A binder for this site on a DinB-like domain-containing protein has to cover exposed leucine and alanine side chains while accommodating the charged groups, histidines and loop backbone around them. Burying the nonpolar surface is favorable, but any polar group that loses its water needs a new partner.

All structures and outcomes here are computed predictions, with no affinity measured.

Target sequence: MNDQPSPDTKDWTVVLSETCTECGIDVRALNTTQIAELVRAATGHFTRVLAAPGAGDRPAPAVWSTHEYCAHVAEMYRVMHERLGLMLDHDAPEFANWDQDEAAIRGAYAHIHSAEVARSLEESAEGFAAALEALTDEQIPRLGTRSNGAVFSTATLAQYAWHDAAHHLHHDLGVARTAES

Starting minibinder, 63 residues: MKKLTKEEIREYLQKMKKMGMPYSYVEDVLEFIEGSPDLRESYENLSKEDREELKEEIEKYMW

Each candidate is made by editing the reference, the best binder so far, and is compared with it.

## Candidate 1: position 19

M to S at position 19 is predicted to strengthen binding. In helix 1, methionine lies against target A29 and L30, with its backbone hydrogen-bonded to target W162. Serine keeps the L30 and W162 contacts and adds a hydrogen bond to the target's D26 backbone, suggesting that this loop edge suits a small polar group. This becomes the reference.

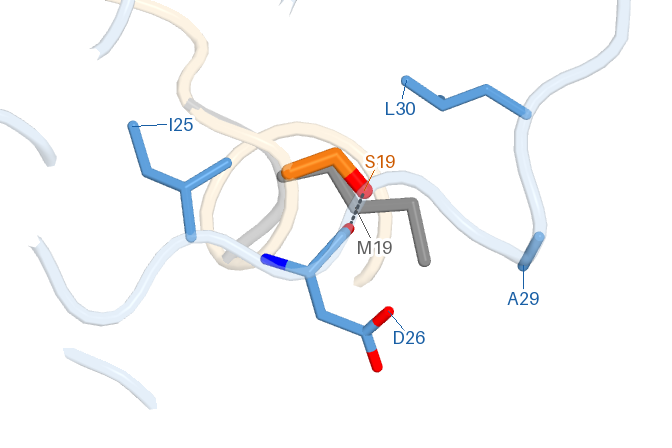
M (gray) to S (orange) at position 19, with target D26, A29 and L30 in blue. Each close-up shows one of several predicted models, with close polar atoms joined by dashes; the discussion ignores those that don't recur across predictions.

## Candidate 2: position 22

P to L at position 22 weakens predicted binding. The loop proline nestles against target A42, H45 and L169. Leucine reaches target H170, V175 and A176 but leaves A42, and binder Y23 loses its contacts with target A176 and T178. Proline's rigid ring may matter more than extra reach, and it stays.

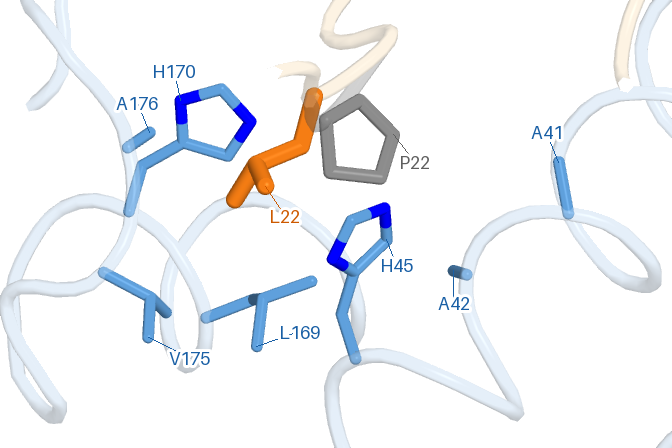
P to L at position 22, among target A42, H45, L169 and H170.

## Candidate 3: positions 15, 18, 19 and 20

K to L at position 15, K to H at 18, S to H at 19 and G to N at 20 are predicted to weaken binding greatly. In the reference, this stretch at the end of helix 1 hydrogen-bonds to target D26, A29, Q34, W162 and H170. The candidate cannot be placed reliably, so its contacts are unknown, and it is dropped.

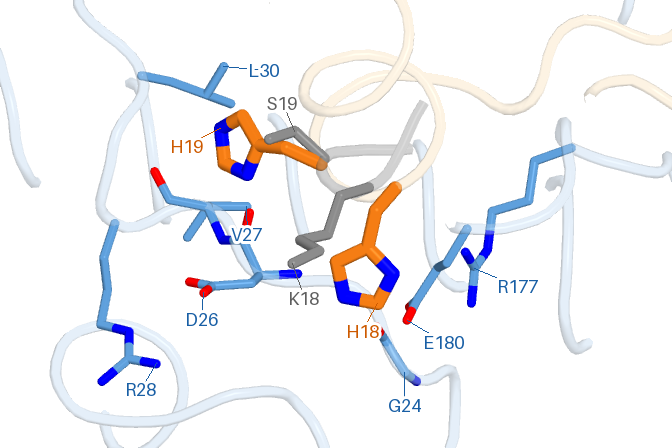
S to H at position 19 and K to H at 18, overlaid on the reference pose near target D26, L30 and R177.

## Candidate 4: positions 14, 17, 36 and 38

Predicted binding falls sharply with Q to A at position 14, K to M at 17, S to A at 36 and D to P at 38. Binder Q14 and K17 contribute little contact. Alanine removes the hydroxyl that bonds to target E37, and proline may distort that binder loop, but without a dependable model neither cause is established. The reference stands.

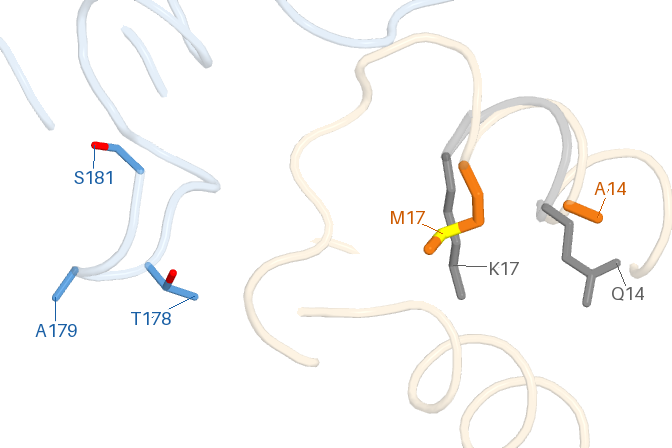
K to M at position 17 and Q to A at 14, with target T178 and A179.

## Candidate 5: position 20

Alone, G to N at position 20 is predicted to weaken binding severely. The glycine follows helix 1 and bonds through its backbone to target H170, whereas asparagine yields no trustworthy arrangement. The turn probably needs glycine's small size or unusual backbone angles. This edit could suffice to explain candidate 3, and glycine stays.

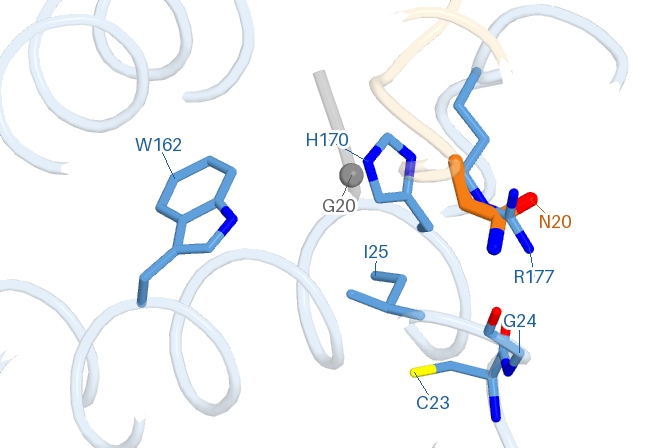
G to N at position 20, overlaid on the reference pose near target I25, W162 and H170.

## Candidate 6: position 18

K to S at position 18 leaves predicted binding essentially unchanged. Both residues link helix 1 to target D26 backbone to backbone, which plausibly makes the side chain unimportant. The reference keeps lysine.

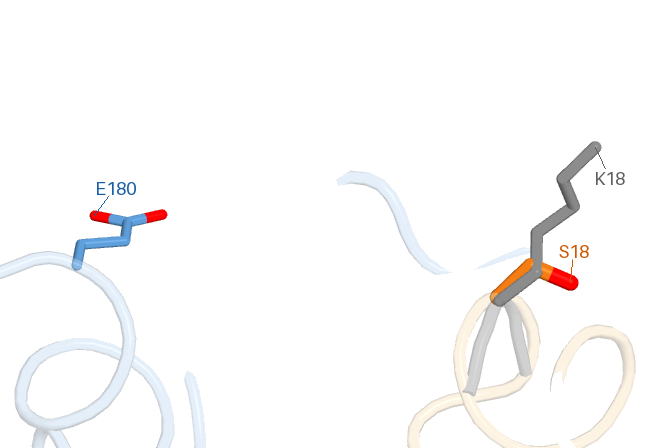
K to S at position 18, with target E180.

## Candidate 7: position 23

Y to V at position 23 strengthens predicted binding. The loop tyrosine rests against target R177 and T178 and shares a backbone hydrogen bond with A176, while valine only grazes target H45 and A176. These contacts do not explain the gain, though a compact, branched residue may favor the loop's bound shape. Valine is carried forward.

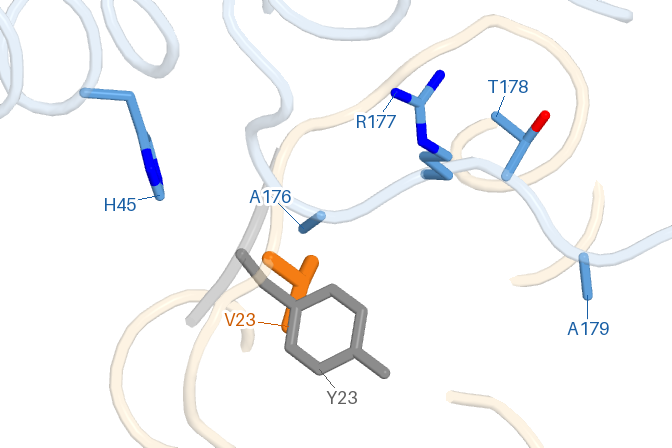
Y to V at position 23, beside target H45, A176, R177 and T178.

## Candidate 8: positions 17, 19, 25 and 63

Together, K to M at position 17, S to N at 19, Y to S at 25 and W to F at 63 are predicted to strengthen binding. Methionine settles against target T178, which lysine only brushes, and asparagine preserves serine's contacts with target D26, L30 and W162. Loop positions 25 and 63 have no lasting target contact before or after. No edit can be credited alone, and all four enter the reference.

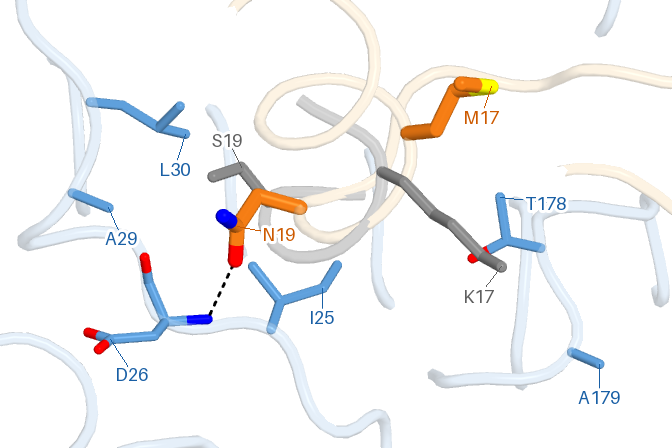
S to N at position 19 and K to M at 17, with target D26, L30 and T178.

## Candidate 9: positions 15, 20, 22 and 61

K to M at position 15, G to V at 20, P to L at 22 and Y to L at 61 give far weaker predicted binding. The complex is too uncertain to read. Methionine cannot reproduce lysine's hydrogen bonds to target A29 and Q34, and candidates 2 and 5 cast suspicion on both loop edits. Binder Y61, in helix 4, is peripheral. None is kept.

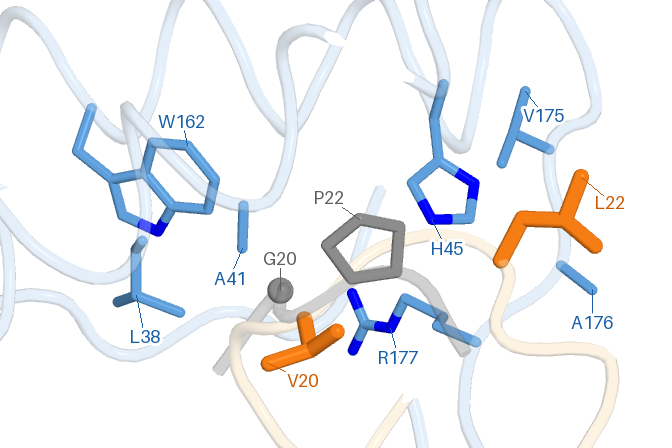
P to L at position 22 and G to V at 20, overlaid on the reference pose near target H45 and W162.

## Candidate 10: position 59

E to K at position 59 makes no appreciable difference to predicted binding. Neither residue steadily engages the target from helix 4, which likely explains why charge reversal is tolerated. Glutamate stays.

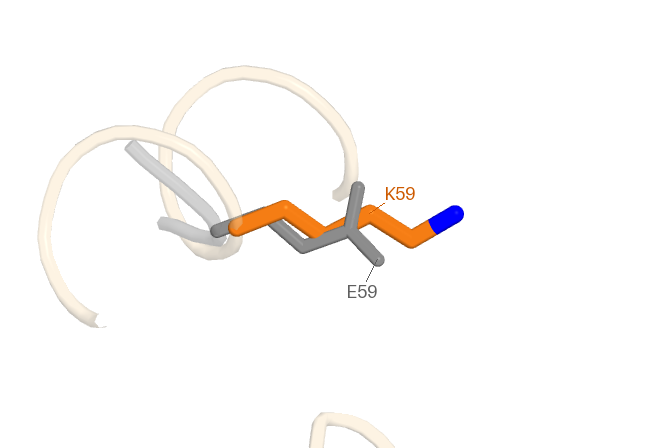
E to K at position 59, with no target residue near enough to draw.

## Candidate 11: position 36

S to T at position 36 is predicted to weaken binding. Both loop residues touch target E37, but only serine hydrogen-bonds to it, and binder F32 also loses contact with target L38. Threonine's extra methyl may turn the hydroxyl away from the carboxylate. Serine is retained.

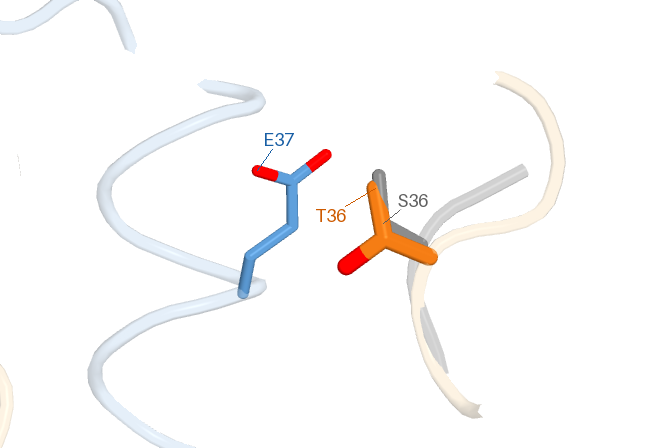
S to T at position 36, beside target E37.

## Candidate 12: positions 23, 26, 28 and 36

Combining V to K at position 23, V to Y at 26, D to F at 28 and S to N at 36 weakens predicted binding drastically. No reliable complex emerges. The edits replace the serine bonded to target E37 and add aromatic bulk to helix 2, including beside target H45 and R48, but their effects cannot be separated. All are discarded.

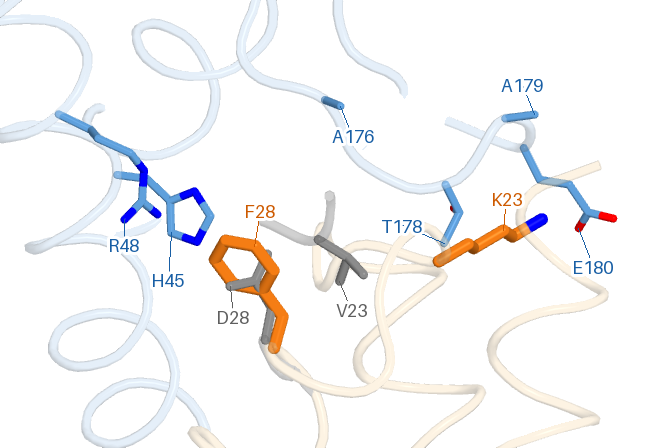
D to F at position 28 and V to K at 23, overlaid on the reference pose near target H45, R48 and A176.

## Candidate 13: position 62

With M to R at position 62, predicted binding holds about level. Methionine in this tail has no steady partner. Arginine reaches target A179, but binder M17 loses target T178, perhaps an even trade. The reference is unchanged.

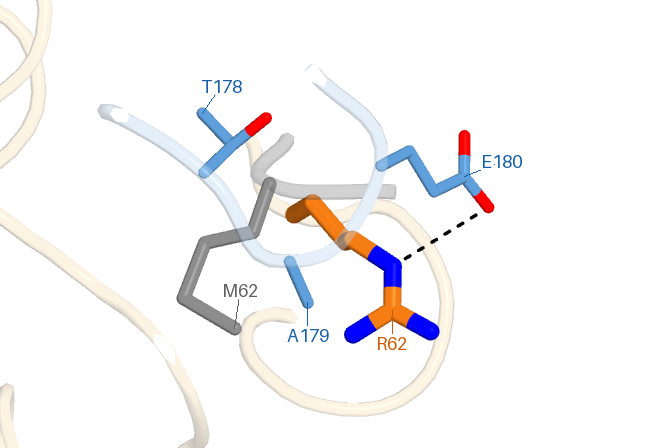
M to R at position 62, near target T178, A179 and E180.

## Candidate 14: position 23

V to Q at position 23 is predicted to weaken binding greatly. In the current reference, valine shares a backbone hydrogen bond with target A176. Glutamine instead leans on target R177, and binder M17 loses target T178. The flexible polar chain may unsettle the pairing of the loops. Valine remains.

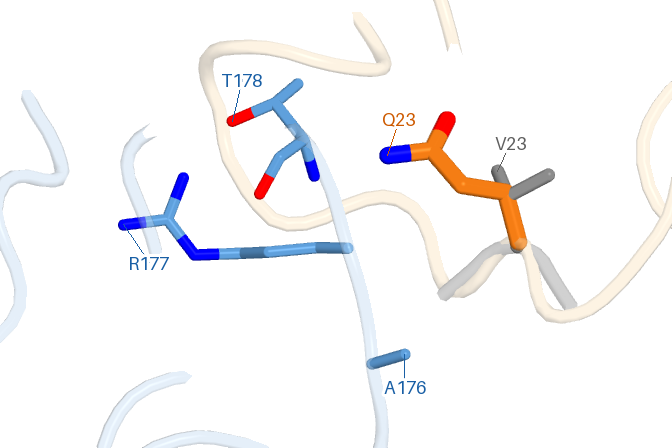
V to Q at position 23, with target A176, R177 and T178.

## Candidate 15: position 28

D to N at position 28 lowers predicted affinity. From helix 2, aspartate lightly touches target H45 and R48, while asparagine skims only H45. Since their sizes are similar, lost attraction to the positive arginine is a likely cause. Aspartate is kept.

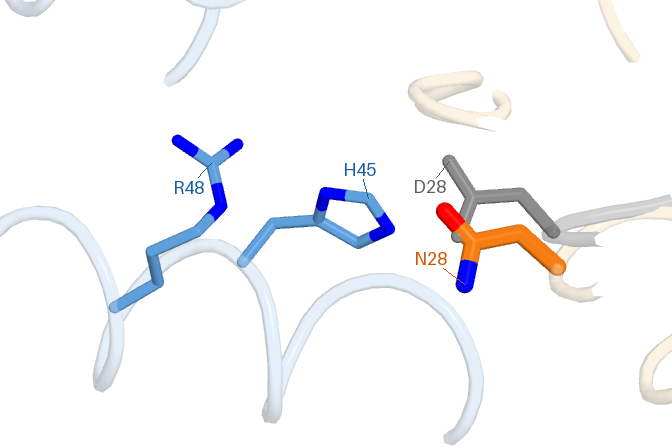
D to N at position 28, near target H45 and R48.

## Candidate 16: positions 17, 21, 37 and 38

M to R at position 17, M to L at 21, P to N at 37 and D to N at 38 jointly strengthen predicted binding. Arginine adds a hydrogen bond to target T178, and leucine takes over methionine's contact with target L38. Binder N37 bonds to target E133, which proline scarcely reaches. Binder N38 replaces a negative charge near target E37 with hydrogen bonds to target T33 and E37. Relieving that repulsion plausibly helps, though no edit is isolated. This becomes the reference.

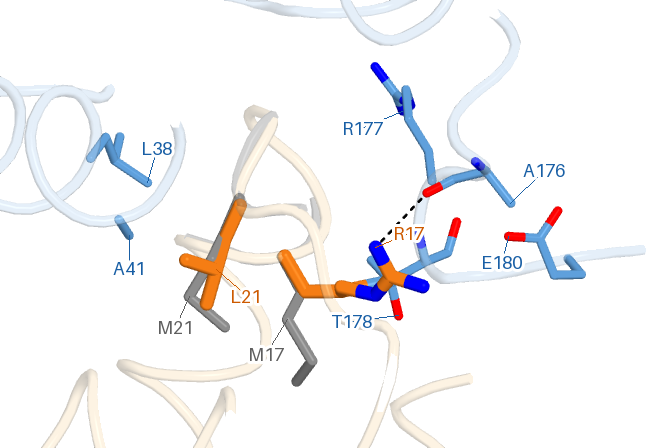
M to R at position 17 and M to L at 21, with target L38, A41 and T178.

## Candidate 17: positions 15, 17, 18 and 63

K to L at position 15, R to F at 17, K to R at 18 and F to W at 63 are predicted to weaken binding. Leucine touches target L30 but forfeits hydrogen bonds to A29 and Q34, and phenylalanine meets target T178 without bonding to it. Position 18 keeps its backbone bond to target R177, while tryptophan gains target A179 and E180. The lost hydrogen bonds may outweigh the added packing, and the reference stands.

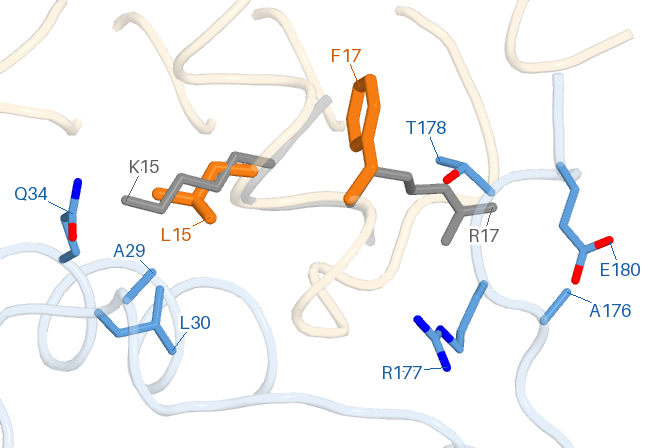
K to L at position 15 and R to F at 17, with target A29, L30, Q34 and T178.

## What the target wants

The best design is candidate 16, which inherits edits from candidates 7 and 8 and is predicted to bind far more strongly than the start.

Final sequence: MKKLTKEEIREYLQKMRKNGLPVSSVEDVLEFIEGSNNLRESYENLSKEDREELKEEIEKYMF

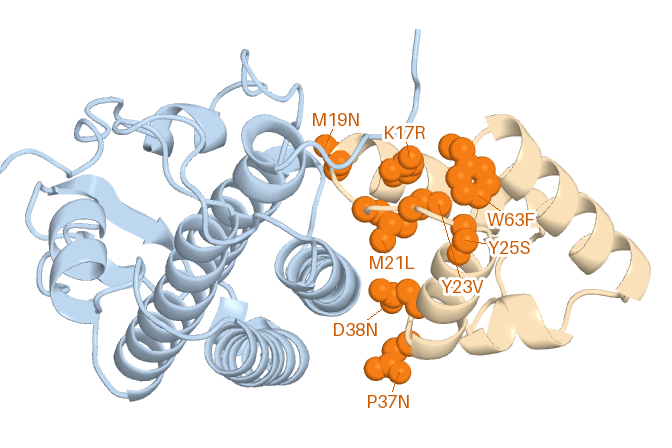
The final complex, with the target pale blue, the binder pale orange and side chains that differ from the start as orange spheres.

The predictions favor a nonpolar center, with binder M16, L21, P22 and F32 covering target L30, L38, A41, A42 and L169. In the loop after helix 1, they prefer glycine at 20, proline at 22 and compact valine at 23.

Around that center they favor polar partners: serine or asparagine at 19 for the target's D26 backbone, lysine at 15 for target A29 and Q34, arginine at 17 for target T178, and aspartate at 28 near target H45 and R48. The target's acidic E37 and E133 are met by neutral hydrogen-bond donors, binder Y12, S36, N37 and N38. The preferences at 15, 17, 21, 37 and 38 rest on combined edits, and those at 12, 16 and 32 on modelled contacts alone.

The predictions argue against a side chain at 20, leucine at 22, glutamine at 23, losing the charge at 28, enlarging the serine at 36 and, more tentatively, placing an acid beside target E37.